The target is a bacterial acylphosphatase.

Target sequence: MQIKDNEGGQGGLLKALHIKVAGRVQGVWFRAGTQKAAQDLDLAGWVRNMPDGAVEIHIQGEKTSVDRLLSWCYHGSCGARVDKVDFNETEVDPLLKGFSIRY

Starting minibinder sequence: MSLEEQAFEAIASFGRFMAANFPSLGPVERAIDRLVRQYKRGEKTVQQLGRALIRLVREVMKLANGRQRRQLRAIIRRFERVANA

Co-folded model of the target and the binder:
């Protein structure tokens, strides 16, 4: 499926999101789940645990795939209880390759 | 690929295995986090990190079935390459 932009070409529109996930999301392999989901969707970015107990994500790539990762965050890993997902669009970081866990 | 990169790729494989097979073992995730922090603070070399992770994987193997043990042995071999470098 092709989606045109102003330049006429389609191959996937790029999108980046900053996401914060609140709830019981640390100690339940949320970061590992995020990484697997991102890798399966061919997305770049990173995920980290925040001191307040939340998980912070930067995700970038093809728009549909980014939106699918966001949808995954509402459910999370098997043991997670997701209470809130906050997100906003941000800029693509062209230096990021692959998807990593930041410790 | 550097030893550090090899170590973190193996950690990622172990985390994916744990999320799929033993999601309730949150203490293992916290142990990984502690070991990585020790390495980043310079309290451990990357080889020492690899050895500590092997011990952690072996504790999980005690709970694993035959299929899971094969996957965990492959993960151990990755950490062994780091530990013995």
């Amino acid at each position: 499926m092709q989606i045109k932009d102003n330049e006429g070409g389609q191959g996937g529109l790029l999108k980046a999101l900053h996401i914060k996930v609140a709830g019981r999301v640390q100690g339940v392999w949320f970061r590992a789940g995020t990484q697997k989901a991102a890798q399966d969707l061919d997305l770049a970015g990173w995920v980290r645990n925040m001191p307040d107990g939340a998980v912070e994500i930067h995700i970038q790539g093809e728009k549909t795939s980014v939106d699918r990762l966001l949808s995954w965050c509402y459910h999370g890993s098997c043991g997670a209880r997701v209470d809130k997902v906050d997100f906003n669009e941000t800029e693509v970081d062209p230096l990021l390759k692959g998807f990593s866990i930041r410790y | 690929m550097s030893l550090e990169e090899q170590a973190f790729e193996a950690i990622a494989s172990f985390g994916r295995f744990m999320a799929a097979n033993f999601p309730s073992l949150g203490p293992v995730e916290r142990a990984i986090d502690r070991l990585v922090r020790q390495y980043k603070r310079g309290e451990k070399t990357v080889q020492q990190l690899g050895r500590a992770l092997i011990r952690l994987v072996r504790e999980v193997m005690k709970l694993a079935n035959g299929r899971q043990r094969r996957q965990l042995r492959a993960i151990i071999r990755r950490f062994e390459r780091v530990a013995n470098a």

Every structure and every effect on binding described here is computed, not measured.

The first mutant carries Ile11Thr and Ala19Leu, both in the binder's helix 1, and is predicted to impair binding severely. In the starting design, Ala19 rests against target Trp29 and Ile11 only grazes target Tyr103. The mutant cannot be placed reliably on the target. Leucine may be too large for the space beside the tryptophan, though the two substitutions cannot be judged separately. The starting sequence remains the working design.

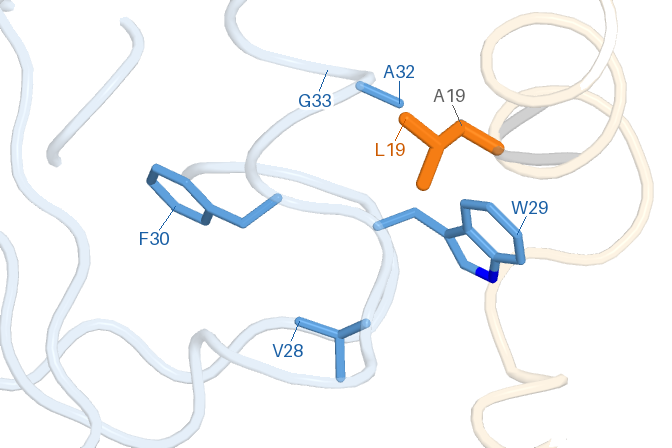
Ala19Leu overlaid on the earlier pose near target Trp29, Phe30 and Ala32, with the old side chain in gray, the new one in orange and target residues in blue. In every panel, a dashed line is a polar contact in that particular model; a bond that most other predictions lack is treated as absent in the text.

With Phe8Arg in helix 1 and Leu25Arg in the following loop, the modelled interaction gets much weaker. Phe8 lies against target Tyr103, whereas Arg8 finds no lasting partner. Leu25 makes a backbone hydrogen bond to target Trp29, which Arg25 merely brushes. Both substitutions exchange a hydrophobic side chain for a flexible, charged one, and either could be responsible.

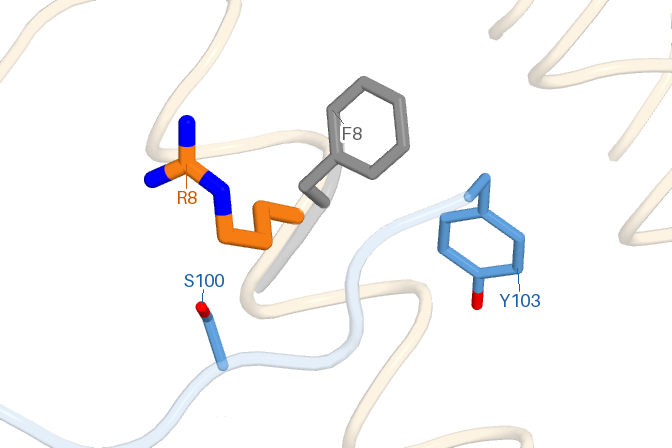
Phe8Arg with target Ser100 and Tyr103.

Ile32Phe and Asp33Asn, neighbours in helix 2, are together expected to hurt badly. Ile32 sits against target Trp29, while Asp33 forms a salt bridge with target Arg31 and touches Tyr103. No dependable pose emerges for the mutant. Asparagine lacks the charge for a salt bridge and phenylalanine may crowd the tryptophan, so each is a plausible cause.

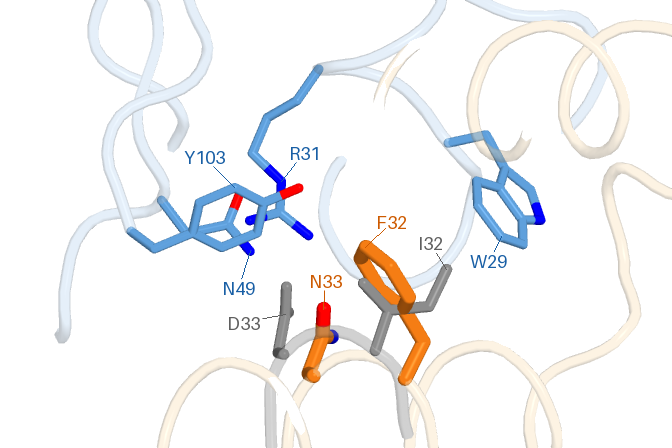
Ile32Phe and Asp33Asn overlaid on the earlier pose, with target Trp29, Arg31, Asn49 and Tyr103.

The helix 1 mutant Gly15Tyr is expected to be a far weaker binder. Glycine hardly touches target Trp29 and Ala32. Tyrosine contacts both, along with target Ile101 and Arg31, and hydrogen bonds to the arginine. Elsewhere, however, binder Leu25 loses its backbone hydrogen bond to Trp29 and binder Ile32 loses its packing there. The large ring seems to win its own contacts at the expense of the surrounding fit.

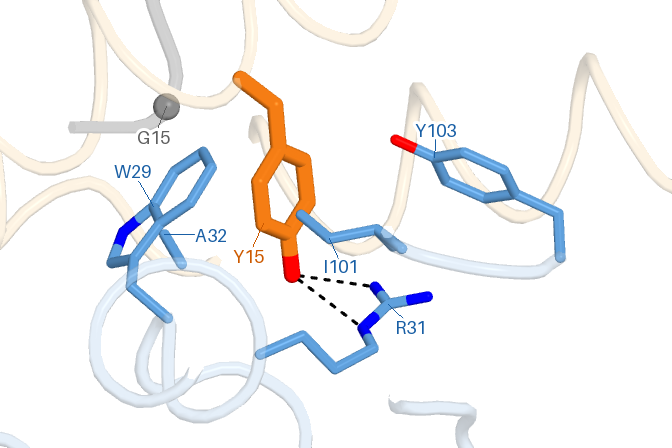
Gly15Tyr among target Trp29, Arg31, Ala32, Ile101 and Tyr103.

Combining Asp33Phe and Lys40Ile in helix 2 is predicted to impair binding greatly. Asp33 pairs with target Arg31, while Lys40 has only a marginal contact with target Tyr103. The mutant's position on the target is uncertain. As with Asp33Asn, the negative charge facing Arg31 is gone, which suggests that the salt bridge matters, although neither mutant changes that position alone.

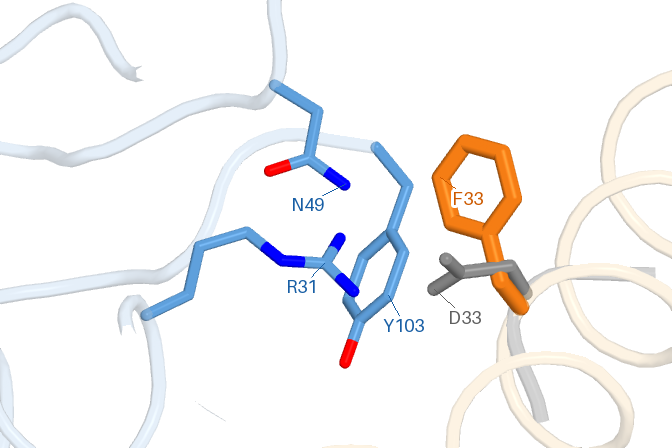
Asp33Phe overlaid on the earlier pose, with target Arg31, Asn49 and Tyr103.

Ala12Gly, in helix 1, is predicted to improve binding. Alanine and glycine both just skim target Gln35, and binder Leu25 loses its backbone hydrogen bond to target Trp29, so the contacts do not explain the gain. Removing a methyl group might let the helix settle differently. Ala12Gly is carried forward into the working design.

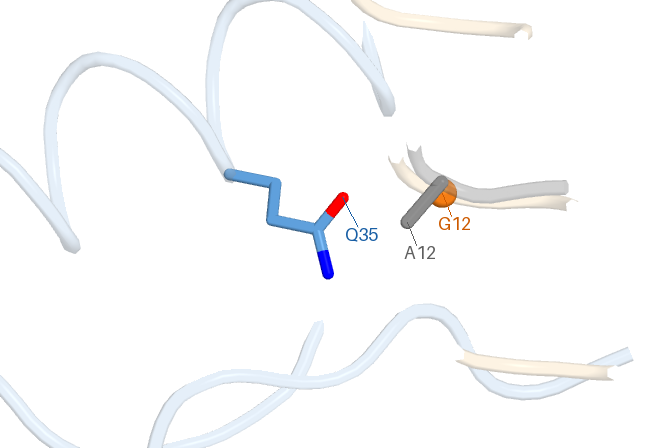
Ala12Gly beside target Gln35.

The loop substitution Leu25Val makes the modelled interaction much weaker. Leu25 now only grazes target Trp29, yet the valine mutant has no reliable binding pose. Direct contact does not account for so large an effect. Valine branches close to the backbone and may disturb the shape of the loop.

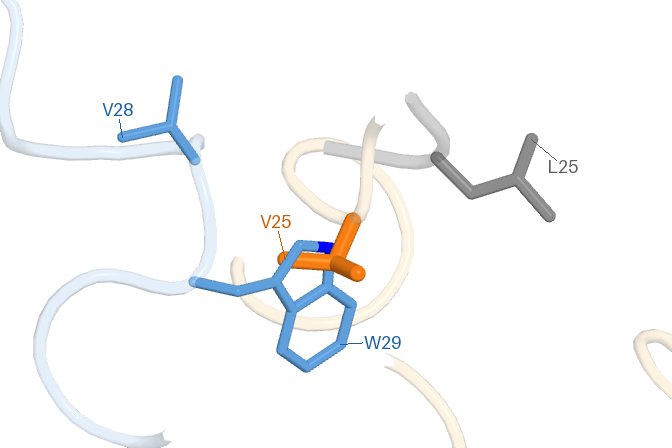
Leu25Val overlaid on the earlier pose, near target Val28 and Trp29.

Lys40Arg, in helix 2, is expected to hurt. In the working design, Lys40 now hydrogen bonds to the backbone of target Tyr103, whereas arginine scarcely touches that residue. Since both are positive, the difference probably lies in geometry, with lysine's compact amino group fitting where the broad guanidinium does not.

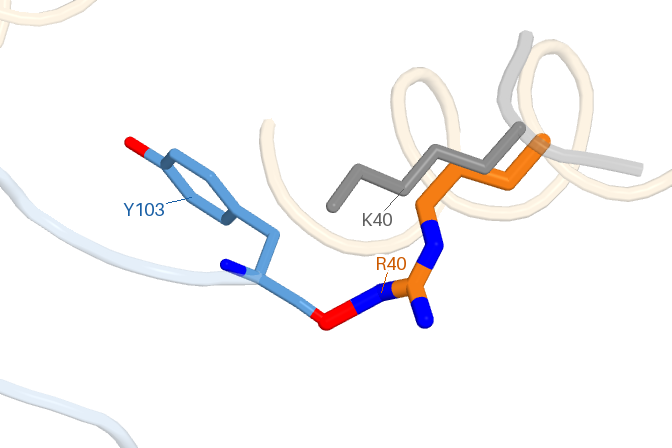
Lys40Arg next to target Tyr103.

A mutant with Arg16Ser in helix 1 and Lys40Asn in helix 2 is expected to bind far more weakly. Arg16 hydrogen bonds to Gln35 and Gln39 and lies along Lys36, all on a target helix, while Lys40 reaches the backbone of target Tyr103. The mutant yields no trustworthy complex. Both new side chains are polar but may be too short to reach these partners, and their separate effects are unknown.

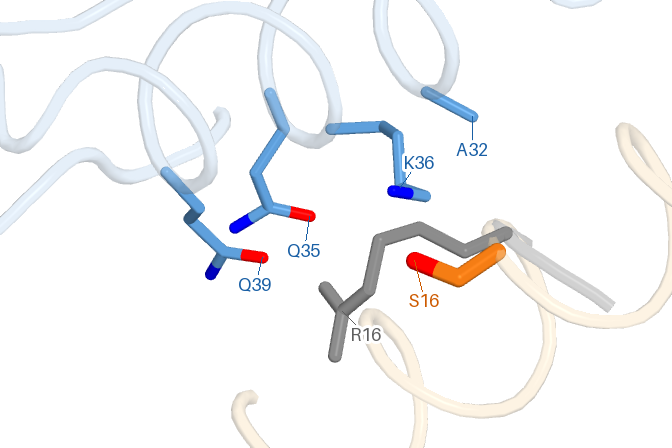
Arg16Ser overlaid on the earlier pose, with target Ala32, Gln35, Lys36 and Gln39.

Pro23Val, in the loop, is predicted to impair binding sharply. The proline rests on target Cys78, and with valine the binder cannot be positioned with confidence. Valine is also nonpolar, so the loss may reflect proline's particular shape or the restraint its ring places on the backbone.

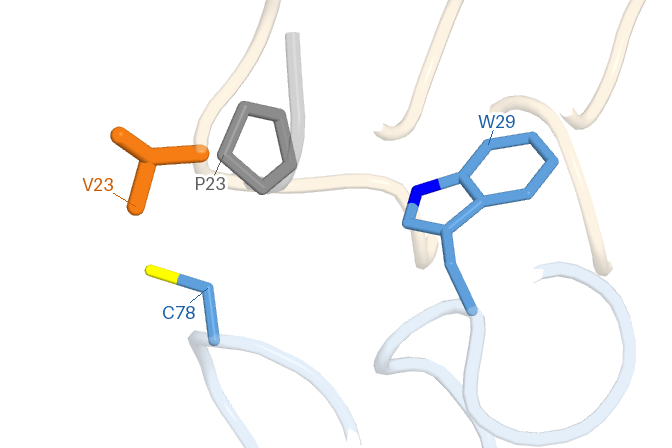
Pro23Val overlaid on the earlier pose, near target Trp29 and Cys78.

With Ala19Val in helix 1, the modelled interaction gets far weaker. Alanine's methyl group meets target Trp29, while the valine mutant has no well-defined pose. This single substitution agrees with the earlier mutant containing Ala19Leu, and suggests that the helix lies too close to the target here to admit a branched side chain.

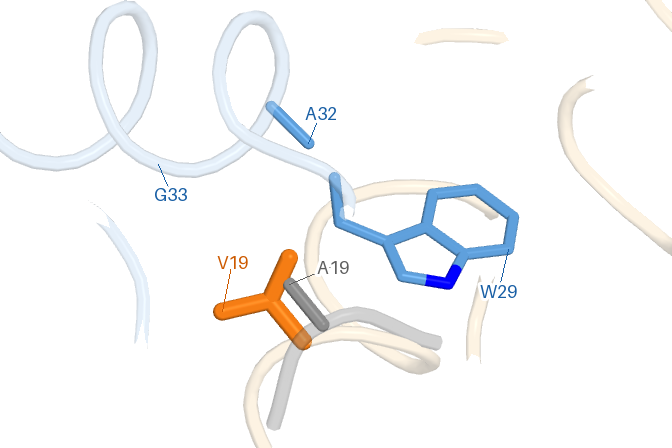
Ala19Val overlaid on the earlier pose, with target Trp29, Ala32 and Gly33.

Phe8Leu in helix 1 with Glu29Asn in helix 2 is expected to hurt greatly. Glu29 hydrogen bonds to the backbone of target Gly27, Val28 and Trp29, packs against that loop, and forms a salt bridge with target Arg31. Asn29 keeps the packing and hydrogen bonds to Arg31, but loses the backbone bonds and the charge pairing. Leu8 only brushes target Tyr103, and binder Pro23 comes away from target Cys78. A carboxylate is well suited to a run of backbone NH groups, so its removal probably contributes, though Phe8Leu may share the cost.

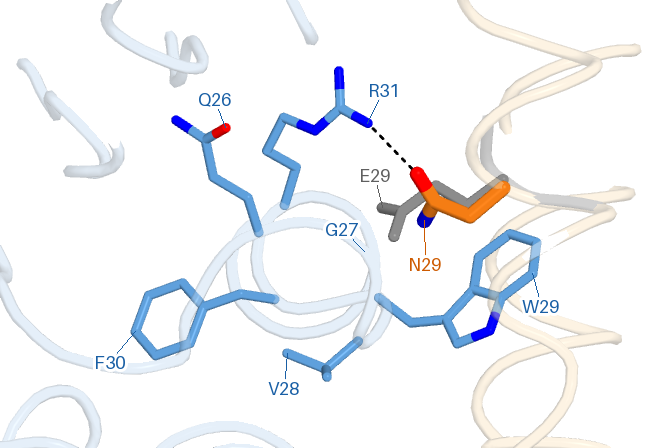
Glu29Asn beside the target stretch from Gln26 to Arg31.

Pairing Gly15Tyr with Ile32Phe gives what is expected to be a much weaker binder. Tyr15 presses on target Trp29, Ala32 and Tyr103, and binder Ile11 gains packing against Tyr103. But Phe32 gives up isoleucine's contact with Trp29, and binder Arg16 no longer lies along target Lys36. As with Gly15Tyr alone, the added bulk appears to displace existing contacts.

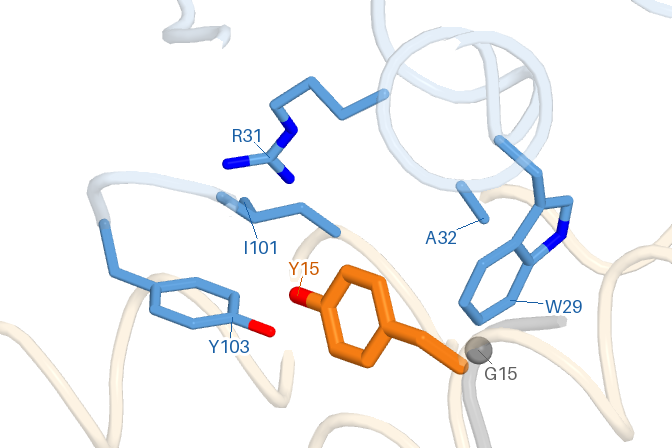
Gly15Tyr with target Trp29, Arg31, Ala32, Ile101 and Tyr103.

Phe8Lys in helix 1 and Val36Ile in helix 2 are jointly predicted to impair binding. Both original residues lean on target Tyr103. Ile36 still does, but Lys8 makes no persistent contact. The missing aromatic ring is the likelier cause, as arginine and leucine also fail to keep this packing, although Phe8 is never replaced on its own.

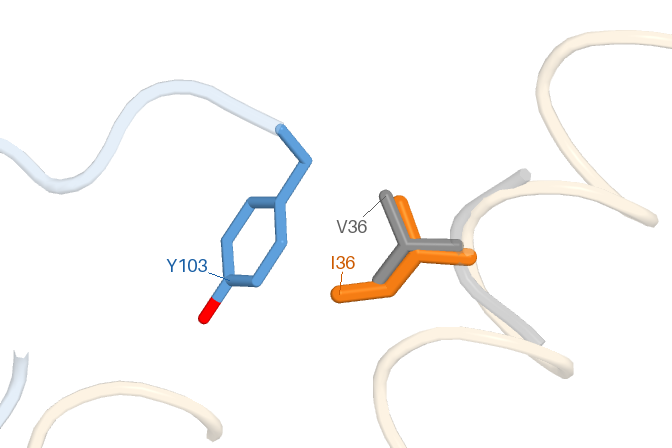
Val36Ile beside target Tyr103.

Glu29Ile, in helix 2, weakens the modelled interaction drastically. The mutant has no credible placement on the target. Its hydrocarbon side chain can neither accept hydrogen bonds from the backbone of target Gly27, Val28 and Trp29 nor pair with target Arg31. Because nothing else changes, this supports the inference that the glutamate is a polar anchor.

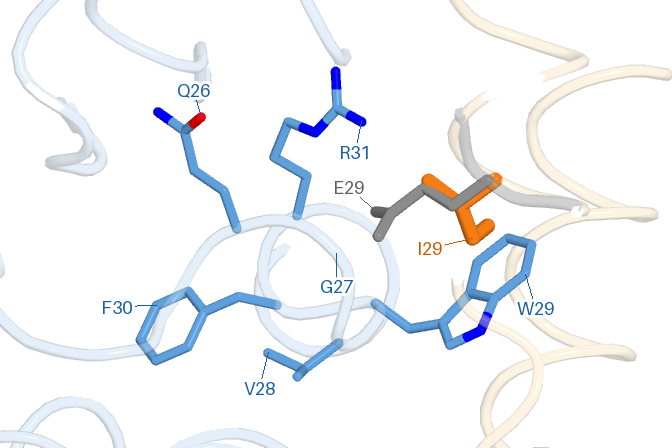
Glu29Ile overlaid on the earlier pose, beside target Gln26 through Arg31.

Ile11Ala and Arg16Gln, both in helix 1, are together expected to help. Ala11 grazes target Tyr103 just as isoleucine does. Gln16 keeps arginine's hydrogen bonds to target Gln35 and Gln39 and its contact with Lys36, and adds packing against target Ala32. A neutral amide may sit more comfortably than arginine beside the positive Lys36, but the gain cannot be assigned to either substitution alone. Both join Ala12Gly in the working design.

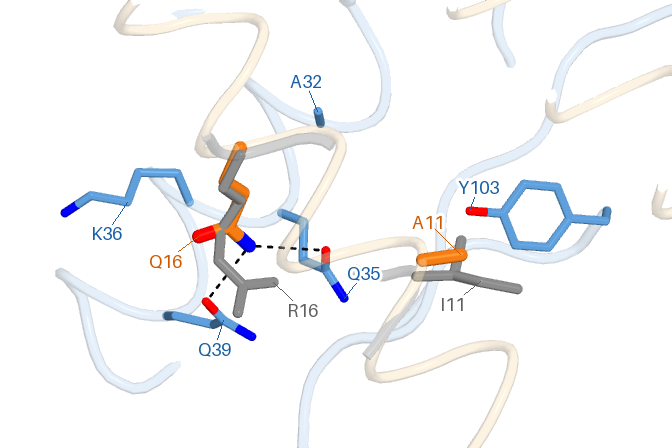
Arg16Gln and Ile11Ala with target Ala32, Gln35, Lys36, Gln39 and Tyr103.

Pro27Gly, near the beginning of helix 2, leaves predicted binding about the same. Neither residue has a lasting contact with the target, which may be why this proline is easier to replace than binder Pro23. The working design keeps Pro27.

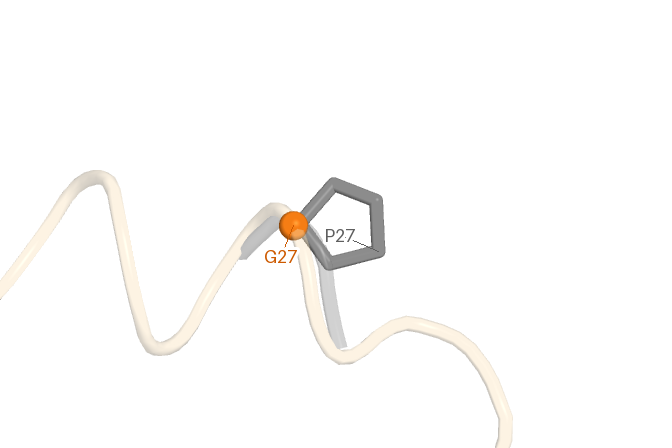
Pro27Gly, with no target residue close enough to be drawn.

Gln16Asp, in helix 1, is predicted to impair binding severely. Aspartate retains the hydrogen bond to target Gln35 but loses the one to Gln39, along with the packing against target Ala32 and Lys36. Despite its negative charge, it forms no salt bridge with the lysine. Reach appears to matter here, since arginine and glutamine both span these residues, while the shorter aspartate and serine occur in mutants predicted to be much weaker. Gln16 stays.

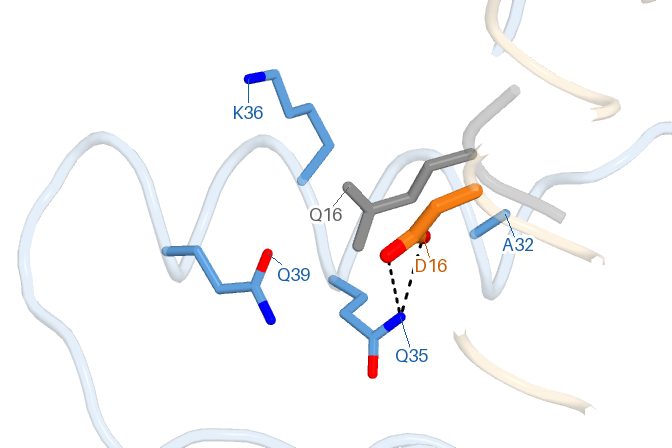
Gln16Asp with target Ala32, Gln35, Lys36 and Gln39.

The best design overall carries Ile11Ala, Ala12Gly and Arg16Gln. It is expected to be a much stronger binder than the starting design, and its interface is predicted with confidence.

Final sequence: MSLEEQAFEAAGSFGQFMAANFPSLGPVERAIDRLVRQYKRGEKTVQQLGRALIRLVREVMKLANGRQRRQLRAIIRRFERVANA

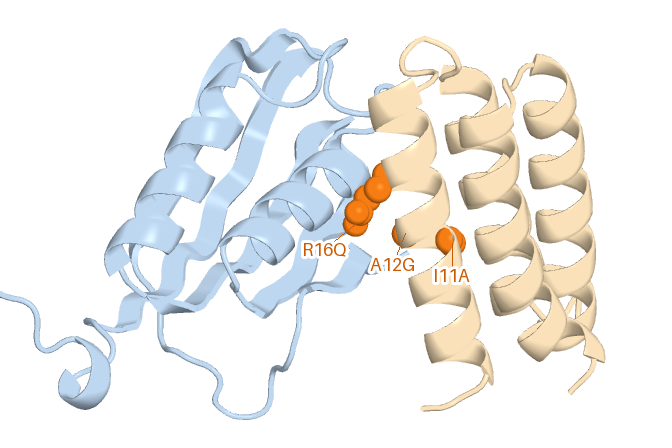
The whole final complex, with the target in pale blue, the binder in pale orange and the side chains that differ from the start as orange spheres.

The predictions favor a binder that surrounds target Trp29 with closely fitting nonpolar side chains, here Met18, Ala19, Val28 and Ile32. Binder positions 15 and 19 do best small, as glycine and alanine. The binder's loop does best with Leu25 and Pro23, the latter making a backbone hydrogen bond to Trp29 in the final design. Target Tyr103 offers another aromatic surface, met by the binder's Phe8 ring and aliphatic Val36, while binder Lys40 bonds to its backbone and is preferred over arginine.

Among polar contacts, the predictions favor glutamate at binder position 29, where it engages both the backbone of the target's Gly27 to Trp29 loop and target Arg31. Binder Asp33 also pairs with that arginine, though the case for it rests on double mutants. Binder position 16 calls for a long hydrogen-bonding side chain, such as glutamine, that reaches target Gln35 and Gln39. The changes to avoid are removing the acidic groups, shortening position 16 beyond glutamine, replacing Pro23 or Leu25, and adding bulk around target Trp29, even when the larger side chain makes new contacts of its own.